The target is a bacterial protein-tyrosine-phosphatase.

Target sequence: MNKIKILFVCHGNICRSPMAEAVMKKIAEDAGKSDMFEISSAAVSSEAAGCSVHPLANKMLKKHGISSFSHIACQMSTDDYSHYDRILVMDESNMRRVMTMTGNDPSGKISMLNEIEIDDPWYTNDFETAYEQIESGCKALFDNLMKELELKDASEGI

Starting minibinder: QSDEEFIRLIRERAERMSEEGVPYEEVKKELIRLYNEYIAKGLIDDELMYVLFEILKELRKKYRRR

Here is the predicted structure of the unmutated complex.
């Protein structure tokens, strides 16, 4: 059970963070690395807790070959902060909320998924751009995690 | 028929529960439960989730005036 534990966080956990969870799971699966990861998602807000994934987010996932994903929105807890190794947020508003919720990230595990803020498609109605930015961020995250494992292996050999 | 009927159902359910004194958070849970059941039938309307959250927003305003 030495999995890398990753939590994706957005405002409501119905659009962006569920898409990120699904995309990262597919990236890991395609690389034959599913067993290395525990991947989930949550919200900073309780507004949508209990709600299923936004239909347009599911349509976008299906368009990109991810057709068997389901998720029920939930608010991030203090137990979640302790449990996960990496926490990825979508925009600066998410970052401010998780910093408040976690007491300013004492473990240093919270970062932006993408260098460019991923706007909320609830308001933009642009699920395609959000998906593309999420996929780019998830690919970079995956690549960085693989590099970290390689560097750790090399360091241990010294 | 089905989306319009569903919207009427959740508006009526919210009004009835509110008149019975049910707390806002419990009404919200019930409406979300009904929504999840409805969309599980595979009859997807892109706009329905926005309608649900507009109903919840208006309901919360009503509770705050009490």
């Amino acid at each position: 059970m030495n999995k890398i534990k990753i939590l994706f966080v957005c405002h409501g956990n119905i659009c962006r963070s569920p898409m990120a969870e699904a995309v990262m799971k597919k990236i890991a699966e395609d690389a034959g690395k599913s067993d290395m990861f525990e991947i989930s998602s949550a919200a900073v807000s309780s507004e949508a807790a209990g709600c299923s994934v936004h239909p347009l987010a599911n349509k976008m996932l299906k368009k990109h070959g991810i057709s068997s994903f389901s998720h029920i929105a939930c608010q991030m807890s203090t137990d979640d902060y302790s449990h996960y190794d990496r926490i990825l947020v979508m925009d600066e508003s998410n970052m401010r909320r998780v910093m408040t919720m976690t007491g300013n990230d004492p473990s240093g595990k919270i970062s932006m998924l993408n260098e460019i803020e991923i706007d909320d498609p609830w308001y933009t109605n642009d699920f395609e751009t959000a998906y593309e930015q999420i996929e780019s961020g998830c690919k970079a995250l995956f690549d960085n995690l693989m590099k970290e494992l390689e560097l750790k292996d090399a360091s241990e050999g010294i | 028929q089905s989306d319009e009927e569903f919207i009427r159902l959740i508006r009526e359910r919210a009004e009835r529960m509110s008149e019975e004194g049910v707390p806002y958070e419990e009404v919200k849970k019930e409406l979300i439960r009904l929504y999840n059941e409805y969309i599980a039938k595979g009859l997807i309307d892109d706009e329905l989730m926005y309608v649900l959250f507009e109903i919840l927003k208006e309901l919360r305003k009503k509770y705050r005036r009490r």

Every structure and binding effect described here comes from computation, not from measurement.

## Mutant 1: S2R

Q: What does S2R do near the binder's N-terminus?

A: It leaves predicted stability about the same. Neither serine nor arginine makes a steady target contact from this loop, so the added charge has no apparent partner. Elsewhere, binder M49 picks up packing against target P55, without evident benefit. The starting design remains the parent, the best design so far and the base for the next mutant.

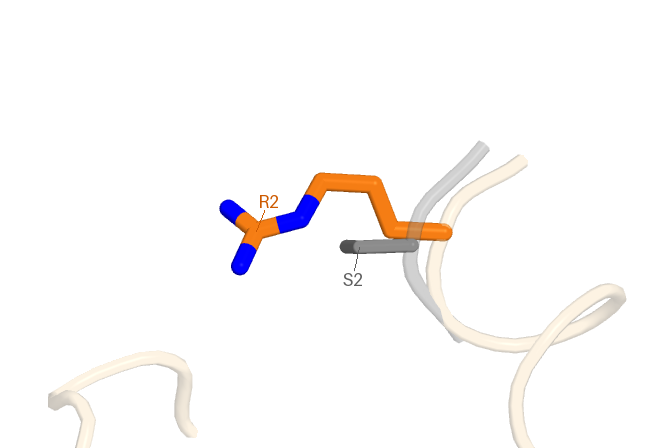
S2R, with no target residue close enough to draw; close-ups show old side chains in gray, new ones in orange and target residues in blue. These views use one predicted model apiece and draw its polar contacts as dashes; some don't hold up in repeat predictions, and the text doesn't count them.

## Mutant 2: Y35K/I44V/Y50I

Q: How does the binder fare with Y35K/I44V/Y50I?

A: The combination is predicted to destabilize the complex severely. In the parent, Y35 on helix 2 rests against target C51, and I44 in the following loop against target P55. Y50 on helix 3 hydrogen-bonds to target H54 and packs against target W122. The mutant has no reliable binding pose. Losing two aromatic rings is a plausible cause, but the three effects cannot be separated.

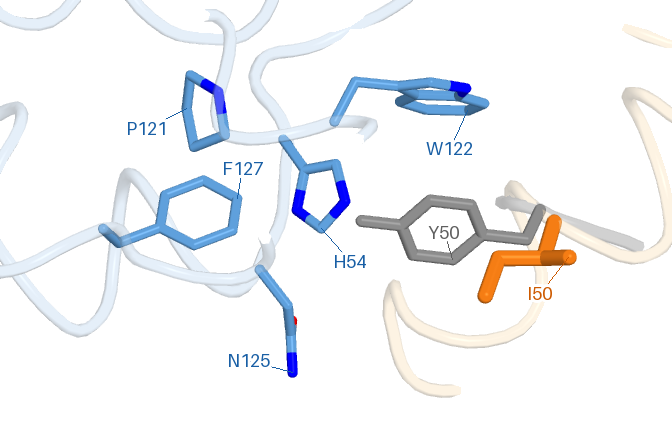
Y50I overlaid on the parent's pose, with target H54, P121 and W122.

## Mutant 3: F53I

Q: What happens when F53I swaps one hydrophobic side chain for another?

A: The result is a large predicted loss. The parent's F53, on helix 3, lies against target A48, C51 and W122, whereas the isoleucine version cannot be placed with confidence. Hydrophobicity alone seems insufficient: a shorter, branched side chain probably cannot cover the same surface as the flat ring.

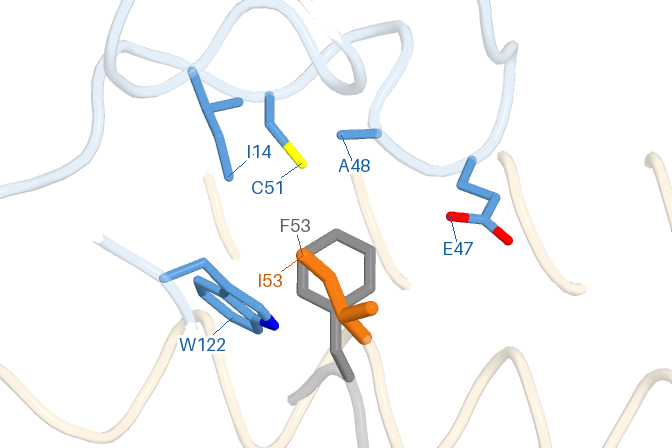
F53I beside target I14, A48, C51 and W122.

## Mutant 4: N36L/I44H/Y50Q

Q: What comes of N36L/I44H/Y50Q?

A: This mutant is far inferior by the score. Binder N36, on helix 2, normally hydrogen-bonds to the backbone of target G50 and S52, and also to the S52 side chain. Leucine has no polar group for that job. The other substitutions alter the residue next to target P55 and remove the ring next to target W122. Any of these could explain why no convincing pose emerges.

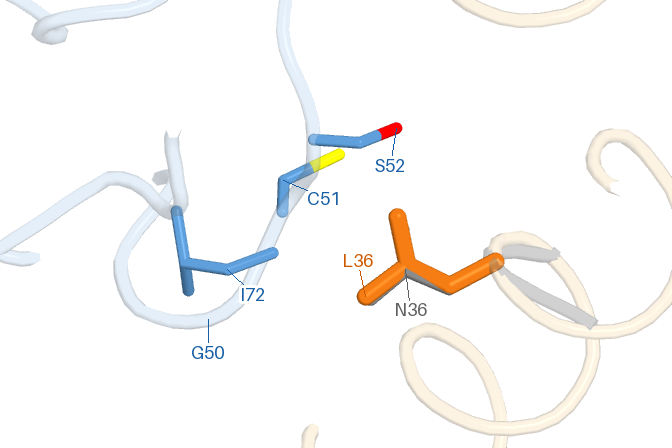
N36L superimposed on the parent's pose, with target G50, C51 and S52.

## Mutant 5: K28N/N36Y/F53R

Q: How does K28N/N36Y/F53R compare with the parent?

A: It brings a steep predicted loss, and its placement is uncertain. The parent's K28 reaches from helix 2 to hydrogen-bond with the backbone of target S46, a distance asparagine may not span. Tyrosine is much bulkier than binder N36, and arginine brings charge to the largely nonpolar patch under binder F53. All three are plausible culprits.

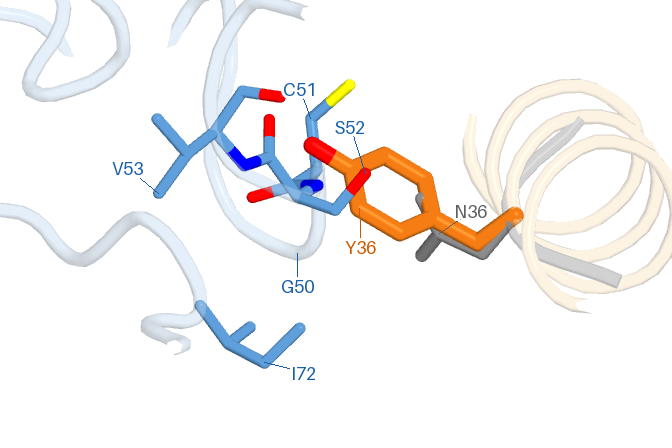
N36Y laid onto the parent's pose near target G50, C51 and S52.

## Mutant 6: Y35W/N36Q/D46I

Q: What is the effect of Y35W/N36Q/D46I?

A: Together they are predicted to destabilize the complex greatly, leaving no dependable pose. The first two retain their chemical character but add bulk where the parent meets target G50, C51 and S52. The third removes the charge from binder D46, which leans on target L56 from helix 3. The target loop may have little room to spare, though this mutant cannot establish that.

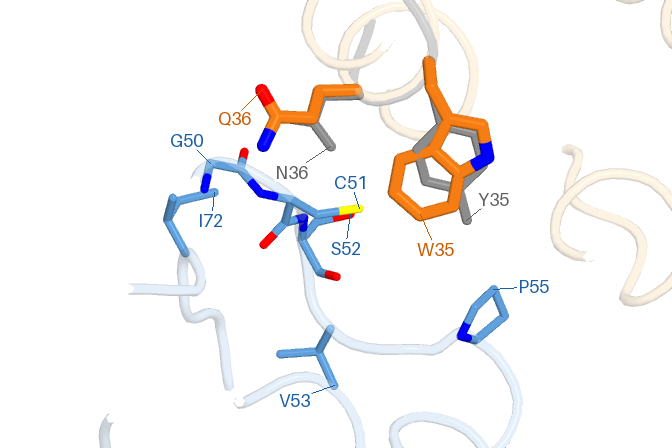
N36Q and Y35W in the parent's pose, with target G50, C51, S52 and P55.

## Mutant 7: I39L/I44V/M49L

Q: Where does I39L/I44V/M49L leave the design?

A: It is predicted to stabilize the complex, and becomes the new parent. On helix 2, I39 only grazes target S52, while L39 also brushes target V53 and P55. V44 gives up the steady contact that I44 had with target P55. On helix 3, L49 keeps methionine's packing against target H54 and W122 but not I14. Binder F53 also loses its contact with target C51.

These contacts do not readily explain the gain. Leucine suits helices and is less flexible than methionine, which might help, but no single substitution can take the credit.

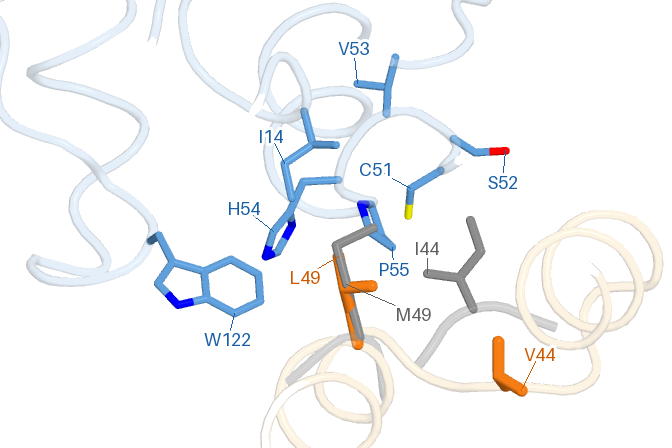
M49L and I44V, with target I14, H54, P55 and W122.

## Mutant 8: L48V

Q: Does shortening a helix 3 side chain with L48V matter?

A: Yes, it gives a predicted gain. Neither leucine nor valine steadily touches the target here, and the only change noted elsewhere is the loss of a salt bridge between binder D46 and target K59. The benefit may come indirectly, through the binder's own packing, but the contacts leave it unexplained. L48V is carried forward, so the parent is now I39L/I44V/L48V/M49L.

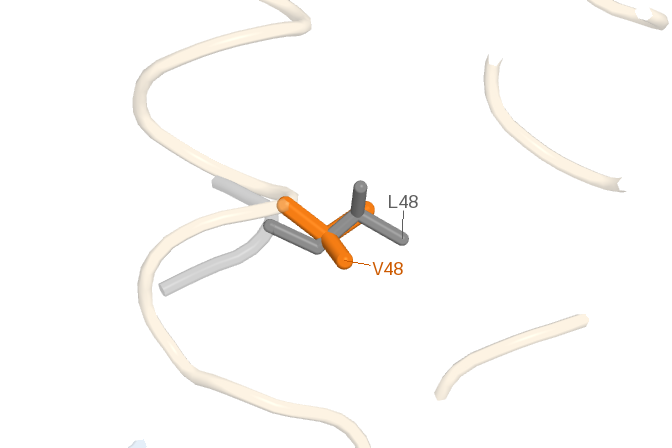
L48V, with no target residue near enough to show.

## Mutant 9: N36Q

Q: What does N36Q do by itself?

A: It is predicted to destabilize the complex sharply. Glutamine offers the same amide as asparagine on a side chain one carbon longer, yet the mutant has no trustworthy pose. The hydrogen bonds to target G50 and S52 apparently depend on exact reach. This substitution could have been enough to account for mutant 6.

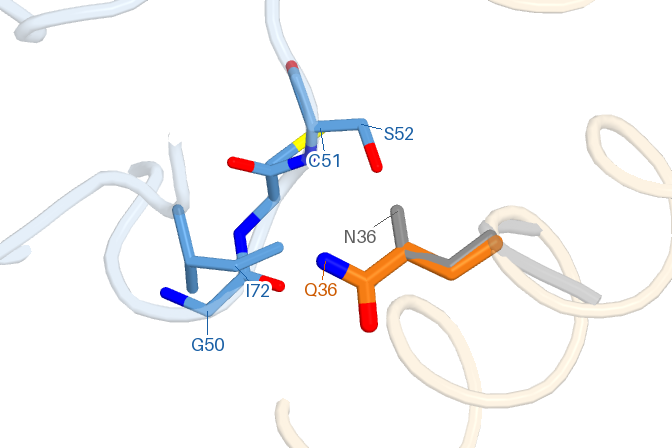
N36Q overlaid on the parent's pose, with target G50, C51, S52 and I72.

## Mutant 10: D45A

Q: How does the design respond to D45A?

A: By the score, it is essentially unchanged. This position, in the binder loop before helix 3, has no lasting target contact as either aspartate or alanine. Its negative charge appears dispensable, but removing it offers no advantage, and the parent keeps D45.

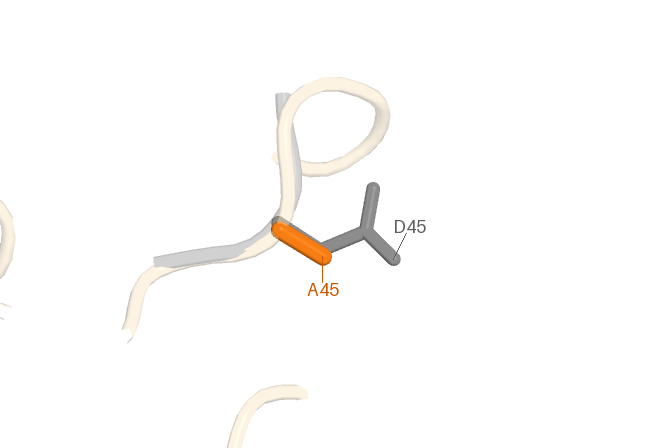
D45A, with no target residue within drawing range.

## Mutant 11: K29A

Q: What follows from K29A on helix 2?

A: There is no appreciable predicted gain or loss. Although it sits next to binder K28, K29 does not consistently engage the target, and neither does alanine. Neighbors in a helix point roughly 100 degrees apart, so they can have very different roles. The parent stays as it is.

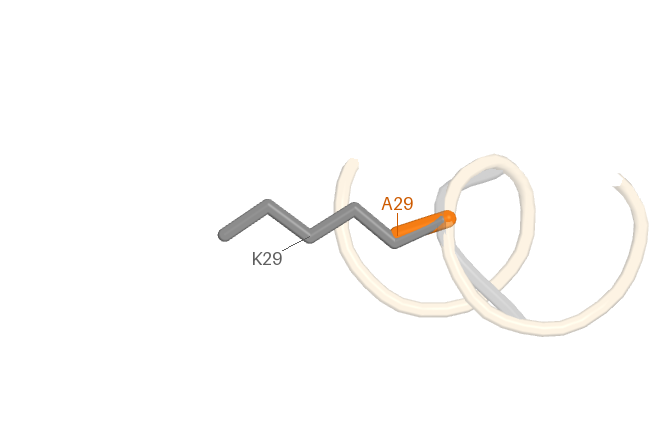
K29A, with no target residue close enough to appear.

## Mutant 12: K28L

Q: And K28L, one position earlier?

A: This one is far inferior by the score. Leucine cannot donate the hydrogen bond that lysine makes to the backbone of target S46, and the binder no longer settles into a credible pose. With nothing else changed, the result suggests that lysine's long reach and charged tip help anchor the interface.

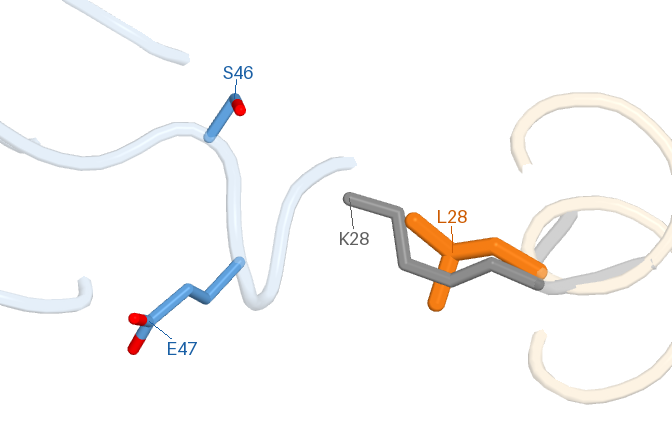
K28L placed in the parent's pose beside target S46 and E47.

## Mutant 13: Y35T/N36K/Y50F

Q: What does Y35T/N36K/Y50F do to the complex?

A: It causes a major predicted loss, with no clear pose. Threonine offers less surface than the binder tyrosine that meets target C51, and lysine replaces the compact amide facing target G50 and S52. Phenylalanine keeps a ring for target H54 and W122 but lacks the hydroxyl for hydrogen bonding. Since binder position 36 is so sensitive, the hydroxyl's own value remains unknown.

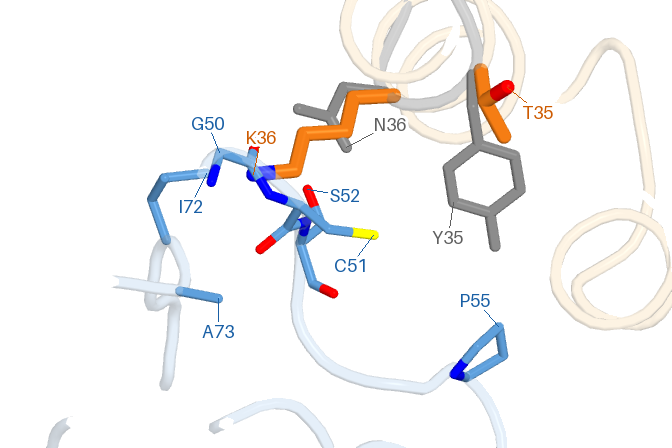
N36K and Y35T superimposed on the parent's pose, with target G50, C51 and S52.

## Mutant 14: R60Y

Q: What changes with R60Y, further along helix 3?

A: Predicted stability is roughly level with the parent's. Neither arginine nor tyrosine holds a steady contact with the target, so the new ring seems to find nothing useful to pack against. The substitution is not kept.

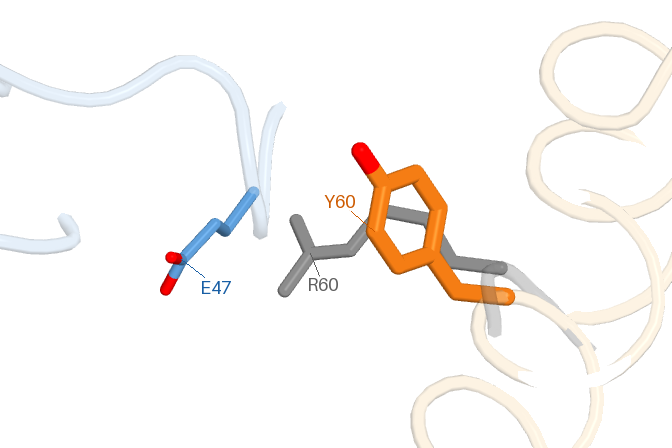
R60Y with target E47.

## Mutant 15: K28A/N36K/L49M

Q: How does K28A/N36K/L49M turn out?

A: It is predicted to destabilize the complex heavily, and its pose is unresolved. L49M restores the starting methionine, which already fitted against target H54 and W122. Suspicion therefore falls on the other two substitutions, which remove the binder's original hydrogen-bonding partners for target S46, G50 and S52.

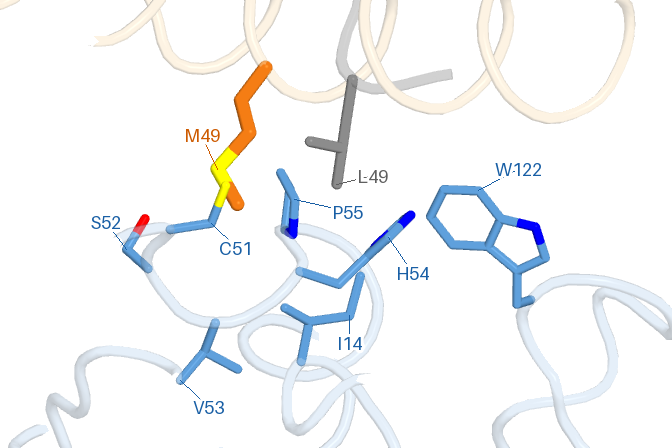
L49M among target I14, H54, P55 and W122.

## Mutant 16: K28L/L39A/R60P

Q: What about K28L/L39A/R60P?

A: The predicted loss is large, and no pose is well supported. K28L had a similar effect alone, probably by removing the bond to target S46. L39A trims a side chain that lightly touches target S52 and P55, while R60P puts a helix-breaking residue into helix 3. Whether either adds to the damage is unclear.

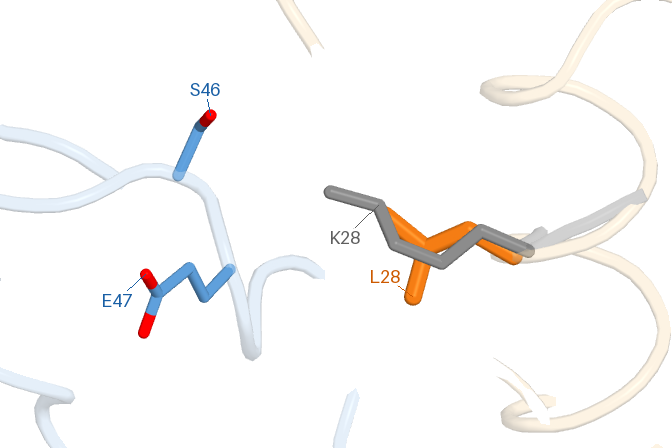
K28L laid onto the parent's pose, with target S46 and E47.

## Mutant 17: K28E/Y50R/F53Y

Q: How does the binder handle K28E/Y50R/F53Y?

A: The mutant is much inferior by the score and cannot be positioned reliably. Glutamate reverses the charge at binder position 28 and cannot donate lysine's hydrogen bond to target S46. Arginine replaces the ring against target H54 and W122, and F53Y adds a hydroxyl near target A48 and W122. In this company, even the modest F53Y cannot be judged individually.

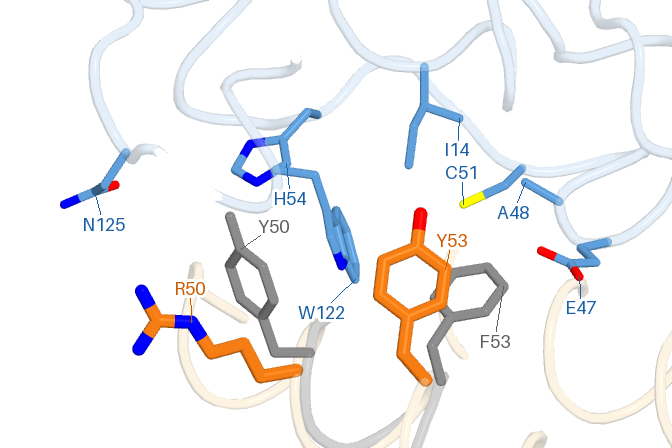
F53Y and Y50R overlaid on the parent's pose, with target A48, H54 and W122.

## Mutant 18: K28E/Y35V/N36S

Q: What results from K28E/Y35V/N36S, all on helix 2?

A: A large predicted loss results, without a believable pose. The substitutions affect the binder's contacts with target S46 and the G50–S52 loop at once. Valine is much smaller than the tyrosine against target C51, and serine, although polar, probably cannot reproduce asparagine's hydrogen bonds. Their separate costs are unknown.

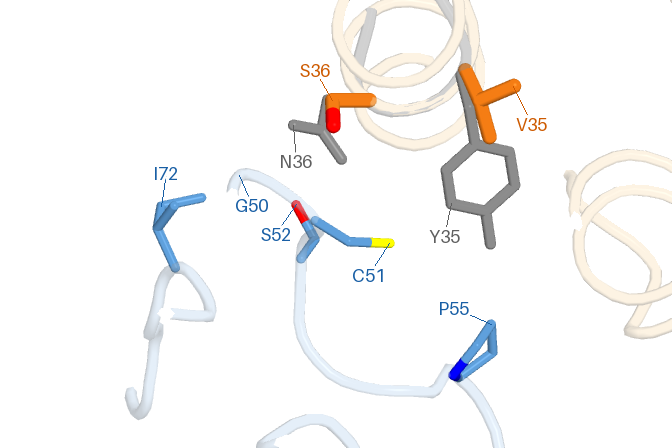
N36S and Y35V in the parent's pose, with target G50, C51 and S52.

## Mutant 19: N36I/Y50W/F53M

Q: What is the effect of N36I/Y50W/F53M?

A: It is predicted to destabilize the complex substantially. The binder is modelled in a different pose, with I36 against target N144, K147 and E148, M53 against target L151 and S155, and W50 making no consistent contact. The parent's hydrogen bonds from N36 and Y50 are gone, as is the packing of its two helix 3 rings on target W122. The new contacts evidently do not compensate.

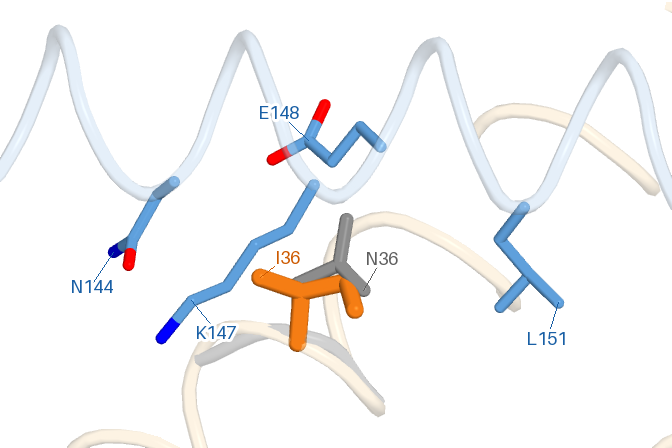
N36I with the parent laid onto the mutant's pose, near target N144, K147, E148 and L151.

## What the target wants

The best design is mutant 8, which carries I39L/I44V/L48V/M49L. It is far superior to the start by the score, and its interface is predicted with confidence.

Final sequence: QSDEEFIRLIRERAERMSEEGVPYEEVKKELIRLYNEYLAKGLVDDEVLYVLFEILKELRKKYRRR

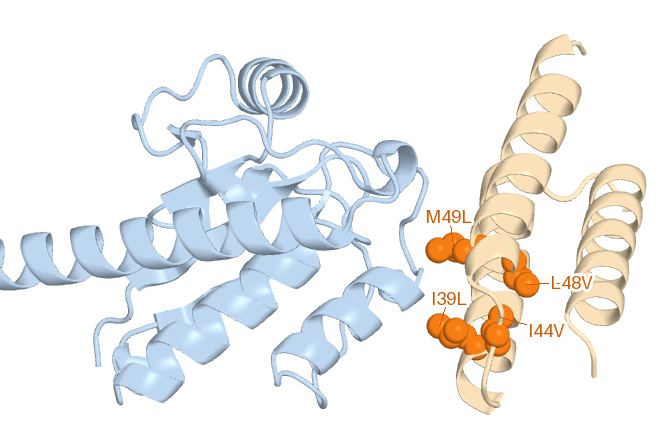
The final complex, with the target in pale blue, the binder in pale orange and side chains that differ from the start as orange spheres.

On binder helix 2, the predictions favor precise polar contacts: lysine at 28 for the backbone of target S46, and asparagine at 36 for target G50 and S52. Between them, binder I32 packs against target G50 and C51, and binder Y35 against target C51.

On helix 3, they favor a hydrophobic cluster around target W122. Binder F53 also covers target A48, binder L49 and Y50 also meet target H54, and Y50 adds a hydrogen bond there. Binder D46 rests against target L56. The evidence is strongest for K28, N36 and F53, each tested alone. Y35, D46 and Y50 change only in combinations, and I32 is untested.

The predictions argue against losing the donor at binder position 28, resizing the amide at 36 or giving up the ring at 53. The substitutions tested singly at positions 2, 29, 45 and 60 make little difference. The predicted gains come from small exchanges among hydrophobic side chains in and around the interface, with the hydrogen-bonding and aromatic anchors left in place.